# Side-chain swaps in a nanobody designed against a dodecin domain

The target is a dodecin domain-containing protein from Hymenobacter.

Target sequence: MSTIKKVIEVLASSDKSFEDALQRALTEASTTVQGIKSIYIKDQSCRVRDNKIVEYRITAKISFEVMHRWEPTHAVSPAAAEAPHPSGSATSPENGGGYSG

Starting nanobody, numbered sequentially along the chain: QVQLQESGGGLVQAGGSLRLSCAASGTTSRIIIMGWYRQAPGKEREFVATILRSGSANYADSVKGRFTISRDNAKNTVYLQMNSLKPEDTAVYYCAVLGFSKDAEMYWGQGTQVTVSS

In silico complex, binder last:
Amino acid sequence: MSTIKKVIEVLASSDKSFEDALQRALTEASTTVQGIKSIYIKDQSCRVRDNKIVEYRITAKISFEVMHRWEPTHAVSPAAAEAPHPSGSATSPENGGGYSG
Amino acid sequence: QVQLQESGGGLVQAGGSLRLSCAASGTTSRIIIMGWYRQAPGKEREFVATILRSGSANYADSVKGRFTISRDNAKNTVYLQMNSLKPEDTAVYYCAVLGFSKDAEMYWGQGTQVTVSS
Repeated sequence: MSTIKKVIEVLASSDKSFEDALQRALTEASTTVQGIKSIYIKDQSCRVRDNKIVEYRITAKISFEVMHRWEPTHAVSPAAAEAPHPSGSATSPENGGGYSG
Repeated sequence: QVQLQESGGGLVQAGGSLRLSCAASGTTSRIIIMGWYRQAPGKEREFVATILRSGSANYADSVKGRFTISRDNAKNTVYLQMNSLKPEDTAVYYCAVLGFSKDAEMYWGQGTQVTVSS
């Protein structure tokens, strides 16, 4: 019994408070995805004008469960990336060496 | 560890009113947002309304002017006053809370049935 979770990143703002910005982020996500599980507040910042805060901004990562446990046509992860390596992708150190991707 | 208990659902005639209640209990020291969602047969769950501790509320366009969300911070209870009910408001209504325990998590109630008949 496995569950696939997806994450979306949302920027939201409010002229009232960070909590209001978070409320707006939740509202927007609620129209787009089902099964919201958690919200991680990645960043918070303010825009200032004339020595007053005029905008409260958040970047939030919203996690949700996929209603279909697996959907090959739409919910496929990004192409599987090879593990990163510190060395180059050359296959041979000799002069006649090609390269590989 | 938040437990949610909805009440107030039932059968009502079109044009009527209902008031839903949802009490949050357990470890509730960091309840940020309380709200209501609904799911009609054959449809996805949709946002209805949310409210902050300050009383600031957001509503779905389909319920503005007819529904009023409120909360009692002392009782950790959220209410949904539903007026001018229509058959399309028929759904299971879910209480939802965004609360911080270890991370900010969404907690969902079991749902309460609202049926609007003509």

All structures and outcomes described here are computed predictions, and none is an experimental measurement.

Step 1. Ile32Gly + Thr50Ile + Met106Val alters all three binding loops (CDRs). Ile32 contacts target Glu19 and Leu22, Thr50 hydrogen-bonds to target Gln23, and Met106 lies against target Leu26, Ile36 and Lys37, pairing backbones with the last. The result is a large predicted loss, and the starting design remains the current lead. No reliable pose emerges. Shortening two hydrophobic side chains and removing a hydroxyl could each contribute.

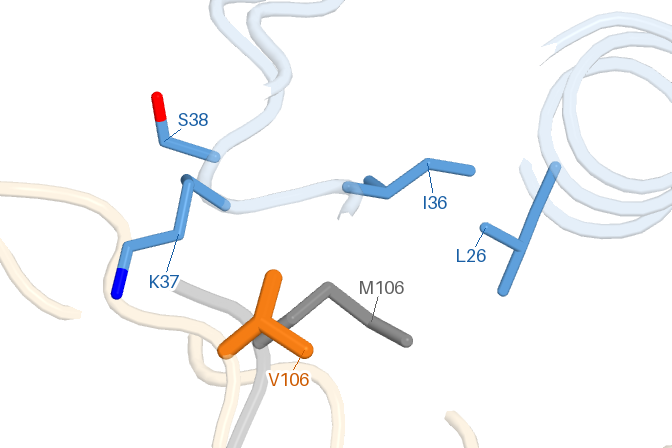
Met106Val near target Leu26, Ile36 and Lys37, with the old side chain gray, the new one orange and target residues blue. Dashes in these pictures mark polar contacts in a single prediction; some don't hold up in repeat predictions, and the text doesn't count them.

Step 2. In Ile32Leu + Ile33Met + Leu52Arg, the swapped residues all face the target helix, with Ile33 (CDR1) covering Leu22, Gln23 and Leu26, and Leu52 (CDR2) covering Glu19, Asp20 and Gln23. Predicted affinity is far lower. The binder's placement is uncertain, but longer, flexible side chains may fit this surface poorly.

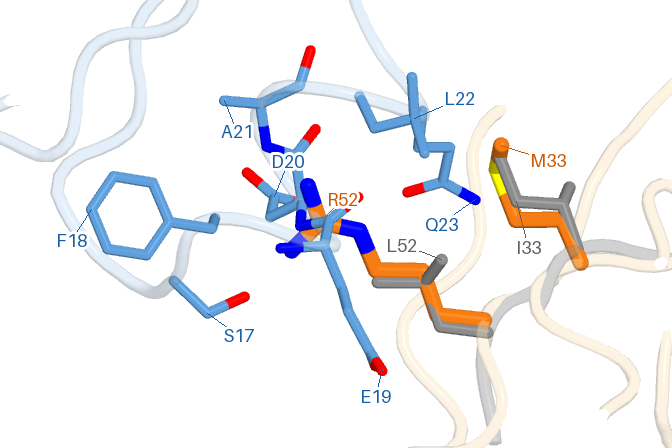
Leu52Arg and Ile33Met near target Glu19, Asp20, Leu22 and Gln23.

Step 3. Ile33Thr + Ile51Ala + Asn58Arg combines a swap at Ile33 with two in CDR2, where Ile51 grazes target Gln23 and Asn58 rests against it. The calculation strongly disfavors the combination and gives no dependable pose. Polar threonine may cover the target's leucines poorly, although the three effects cannot be separated.

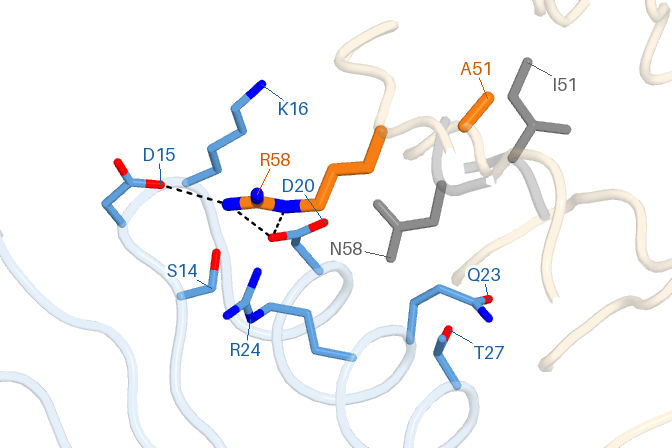
Asn58Arg and Ile51Ala near target Asp20, Gln23, Arg24 and Thr27.

Step 4. Leu52Phe alone replaces the side chain lying across target Glu19, Asp20 and Gln23. It is predicted to destabilize the complex severely, leaving no well-defined pose. Both residues are hydrophobic, so the ring's size or shape is the likely problem.

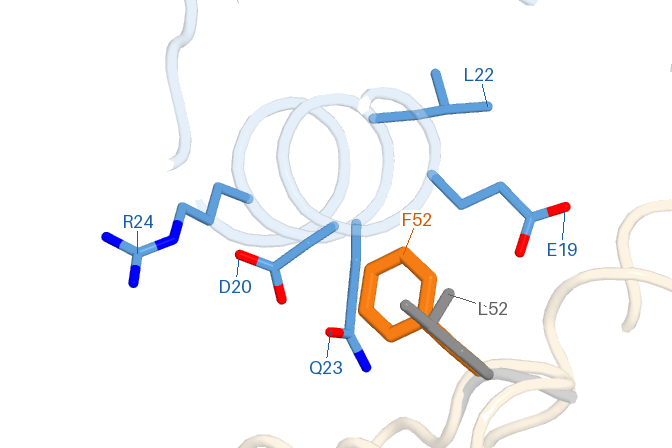
Leu52Phe near target Glu19, Asp20 and Gln23.

Step 5. Leu98Val shortens a CDR3 residue that bridges Leu22 on the target helix and Ile39 on a target strand. Predicted affinity is essentially unchanged, and the swap is not kept. Valine reaches only Ile39, and framework Arg45 and Trp108 lose their hydrogen bonds to target Gln34 and Ile36, respectively. These contacts appear to have some slack.

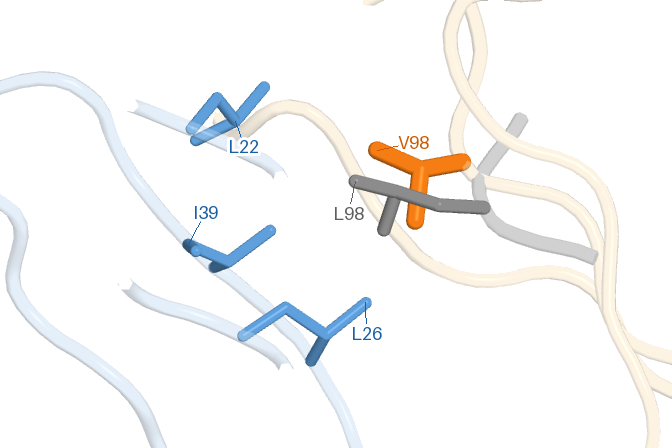
Leu98Val near target Leu22, Leu26 and Ile39.

Step 6. Phe100Arg changes a CDR3 residue with no stable target contact. A predicted gain makes this variant the current lead. Arg100 forms a salt bridge with target Glu19, while binder Lys102 now contacts target Tyr40 and makes a backbone hydrogen bond with target Ile41. Binder Ile32 loses touch with target Leu22. The charge pair and closer strand contact plausibly outweigh that loss.

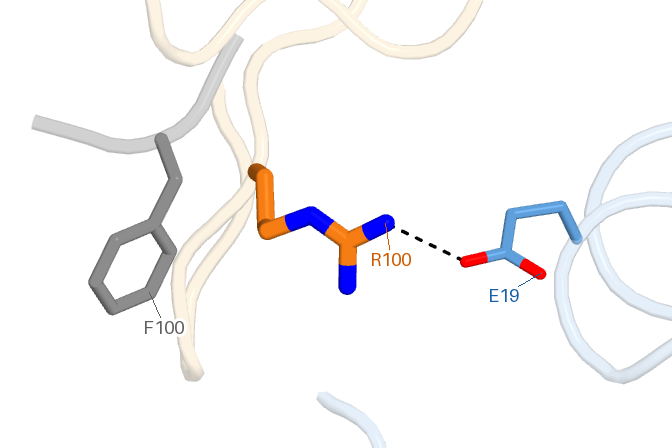
Phe100Arg near target Glu19.

Step 7. Ile33Thr + Thr50Ser + Arg100Tyr involves the residues that cover the target's helix leucines, hydrogen-bond to its Gln23 and pair with its Glu19. The predicted loss is large, with no trustworthy pose. Serine keeps a hydroxyl, but the combination gives up hydrophobic surface at positions 33 and 50 and the charge at 100, any of which may matter.

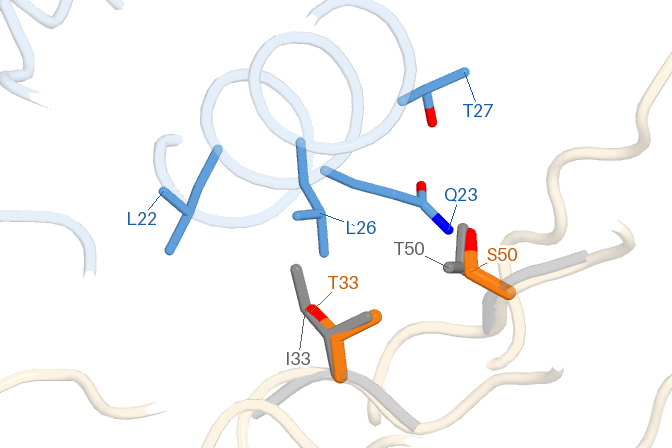
Ile33Thr and Thr50Ser near target Leu22, Gln23, Leu26 and Thr27.

Step 8. Asp103Val replaces a CDR3 residue that only brushes target Ser38, Ile39 and Tyr40. The calculation shows no clear preference, so the current lead stands. Val103 packs against target Tyr40 and binder Ile32 regains target Leu22, but the Arg100 salt bridge and both Lys102 contacts disappear. These changes seem to cancel.

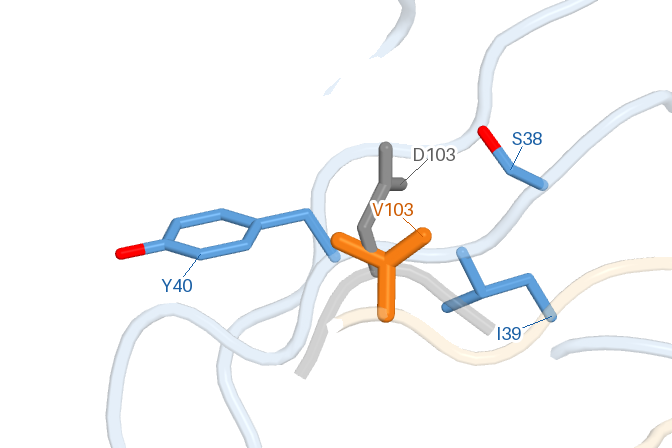
Asp103Val near target Ser38, Ile39 and Tyr40.

Step 9. Ile51Leu + Arg100Ser + Asp103Thr changes two marginal contacts and the partner of target Glu19. Predicted affinity is lower. Leu51 and Thr103 remain marginal, Ser100 makes no lasting contact, and binder Ile32 also loses Glu19. Giving up these Glu19 contacts with nothing in return is a plausible cause.

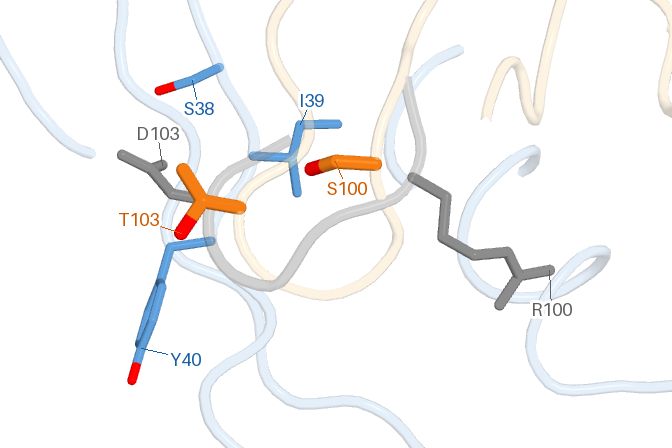
Asp103Thr and Arg100Ser, with target Ser38, Ile39 and Tyr40.

Step 10. Asp103Val + Ala104Tyr changes neighbors along the target strand, where Asp103 makes slight contact and Ala104 forms a backbone hydrogen bond with target Ile39. The pair is predicted to stabilize the complex and is carried forward. The pose shifts, and Tyr104 keeps the backbone bond while packing against target Leu22 and Ile41. Val103 meets target Tyr40, and the Arg100 and Lys102 contacts again vanish. Because Asp103Val alone is neutral, the gain probably comes from the tyrosine ring covering hydrophobic surface beyond alanine's reach.

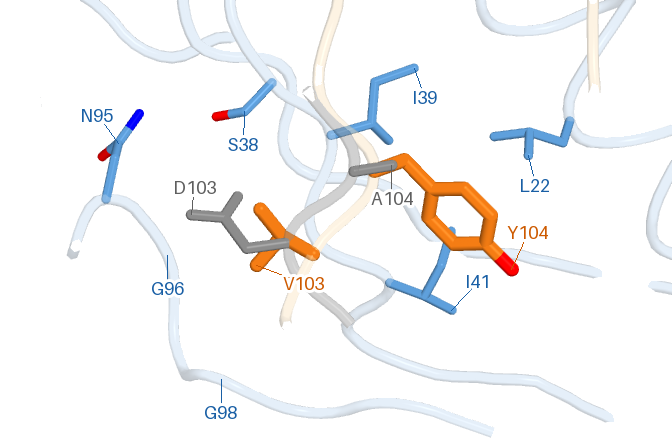
Ala104Tyr and Asp103Val near target Leu22, Ser38, Ile39 and Ile41.

Step 11. Ile51Phe + Leu98Pro + Tyr104Arg alters the peripheral Ile51 and two residues that share target Leu22 and Ile39. Predicted affinity falls sharply, and the pose is unresolved. Proline may distort CDR3, and arginine would bring a charge to a hydrophobic patch.

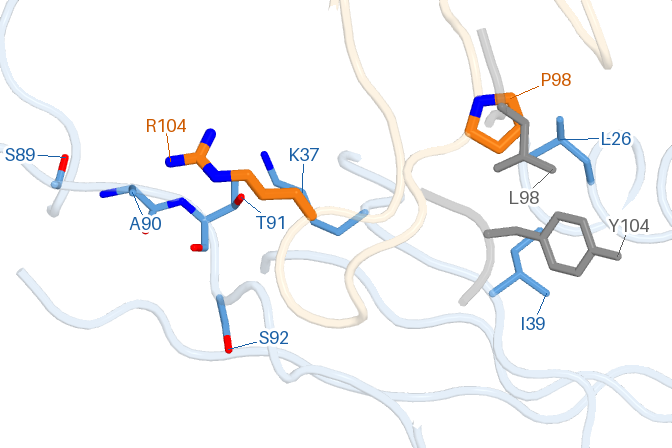
Tyr104Arg and Leu98Pro near target Leu26, Lys37 and Ile39.

Step 12. Thr50Ile + Leu52Phe + Arg100Leu changes two CDR2 contacts with target Gln23, along with the now unpaired Arg100. The set is heavily disfavored by the calculation, and no credible pose is found. Leu52Phe could suffice to explain this, given step 4, so little is learned about the other swaps.

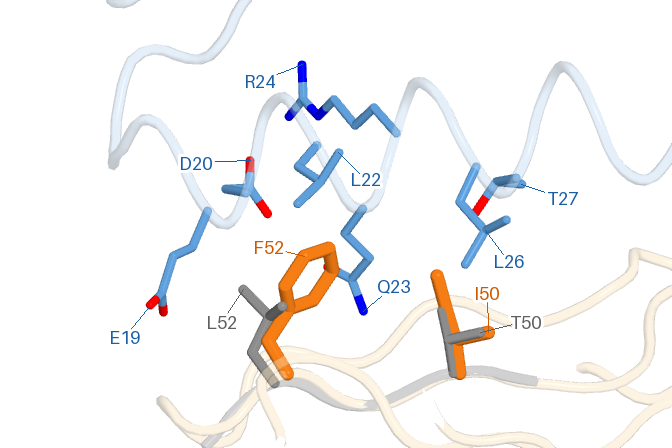
Leu52Phe and Thr50Ile near target Glu19, Asp20, Gln23 and Thr27.

Step 13. Ile33Ser changes only the side chain covering target Leu22, Gln23 and Leu26. A large predicted loss follows, with no settled pose. Small, polar serine probably leaves the two leucines uncovered, which suggests that Ile33 is a hydrophobic anchor.

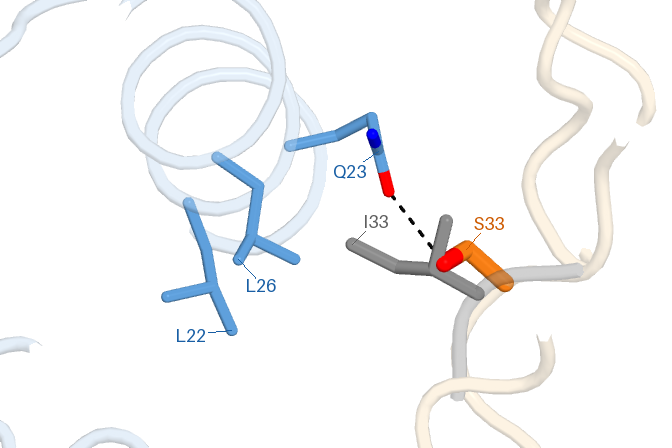
Ile33Ser near target Leu22, Gln23 and Leu26.

Step 14. Asn58Arg alone lengthens a side chain that rests on target Gln23. Predicted affinity stays about level, and the current lead is retained. In a shifted pose, Arg58 forms a salt bridge with target Asp20, hydrogen-bonds to Gln23 and packs along Gln23, Arg24 and Thr27. Repulsion from the nearby target Arg24 may offset these additions.

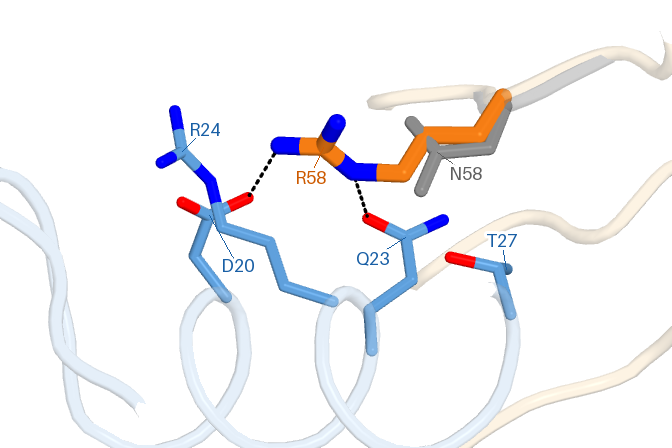
Asn58Arg near target Asp20, Gln23, Arg24 and Thr27.

Step 15. Ile33Trp + Asn58Ser swaps two residues that both contact target Gln23, with Ile33 also covering the helix leucines. The pair is predicted to destabilize the complex greatly, and its pose is undetermined. Tryptophan may be too bulky for the isoleucine's site, though a contribution from serine cannot be excluded.

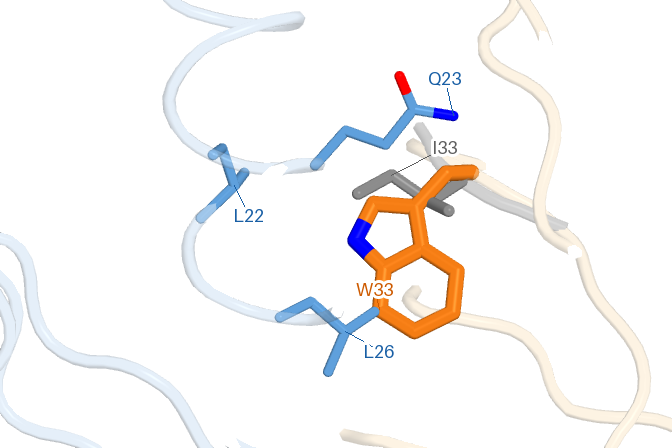
Ile33Trp near target Leu22, Gln23 and Leu26.

Step 16. Leu52Tyr + Arg100Thr replaces the leucine spanning target Glu19, Asp20 and Gln23, and an arginine without a steady partner. Predicted affinity is much lower, again without a reliable pose. The result is consistent with a poor fit for aromatic rings at position 52, though neither swap is isolated.

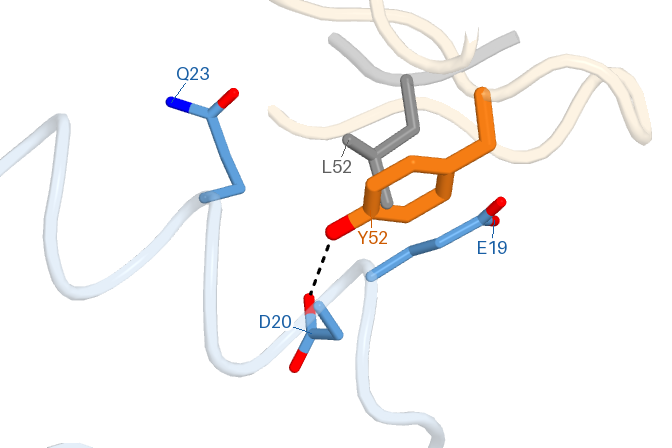
Leu52Tyr near target Glu19, Asp20 and Gln23.

Step 17. In Ile32Val + Asn58Arg + Gly99Lys, Ile32 contacts target Glu19, Asn58 contacts target Gln23, and Gly99 in CDR3 has no steady partner. The calculation favors this variant, which becomes the current lead. As the pose shifts, Arg58 pairs with target Asp20 and lies along Gln23, Arg24 and Thr27, still close to Arg24's like charge. Val32 only skims target Glu19 and Leu22, Lys99 finds no stable contact, and binder Met106 loses target Ile36. Since Asn58Arg alone is neutral, the contacts do not explain the gain.

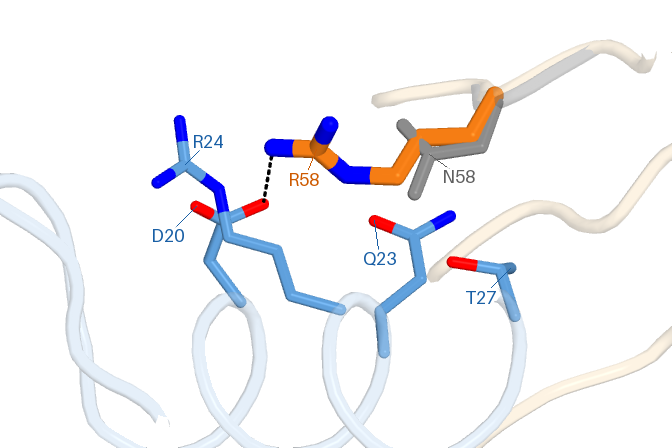
Asn58Arg near target Asp20, Gln23, Arg24 and Thr27.

Step 18. Thr50His + Ile51Asp + Leu52Phe changes three consecutive CDR2 residues. Thr50 hydrogen-bonds to target Gln23 and touches Thr27, Ile51 grazes Gln23, and Leu52 spans Glu19, Asp20 and Gln23. The outcome is a large predicted loss. In the shifted pose, His50 contacts target Leu26 and hydrogen-bonds to Thr27, Asp51 remains marginal, and Phe52 reaches only Gln23. Binder Arg53 gains a salt bridge with target Glu19, but Ile33 loses target Leu22, and neither His50 nor binder Ser56 hydrogen-bonds to Gln23. Disruption around Gln23 probably outweighs the new contacts.

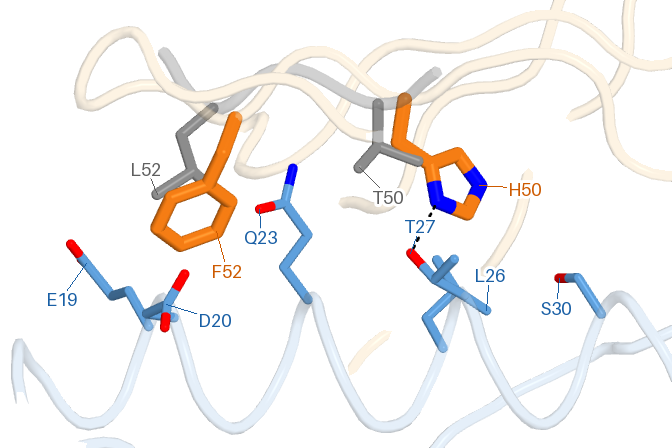
Thr50His and Leu52Phe near target Glu19, Asp20, Gln23, Leu26 and Thr27.

The best design is that of step 17, carrying Ile32Val + Asn58Arg + Gly99Lys + Phe100Arg + Asp103Val + Ala104Tyr. Its predicted affinity is far higher than that of the starting design, and its interface is modelled with confidence.

Final sequence: QVQLQESGGGLVQAGGSLRLSCAASGTTSRIVIMGWYRQAPGKEREFVATILRSGSARYADSVKGRFTISRDNAKNTVYLQMNSLKPEDTAVYYCAVLKRSKVYEMYWGQGTQVTVSS

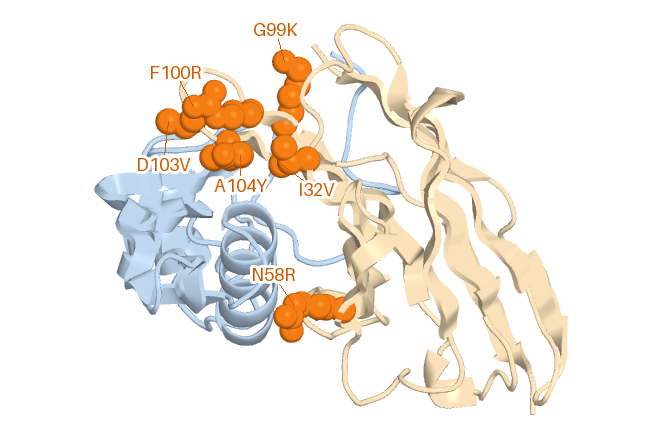
The final complex, with the target pale blue, the binder pale orange and side chains that differ from the start as orange spheres.

Against the target helix, the predictions favor medium-sized, branched hydrophobic residues at binder positions 33 and 52, and retaining Thr50 and Ser56 as hydrogen-bond partners for target Gln23. Along the target strand, they favor backbone pairing from binder positions 104 and 106 to Ile39 and Lys37, with an aromatic ring at 104 covering target Leu22, Ile39 and Ile41. Leucine or valine serves at binder position 98. Framework Tyr37, Glu44, Arg45 and Phe47, never varied, complete the modelled interface at target Thr27, Ser30 and Gln34.

Positive charges near target Glu19 and Asp20 help less consistently: the Arg100 salt bridge does not persist, and Arg58 is favored only alongside other swaps. The predictions argue most clearly against serine at binder position 33 and phenylalanine at 52. Evidence from combined swaps also cautions against other replacements at those two positions and against losing the hydrogen bonds to target Gln23.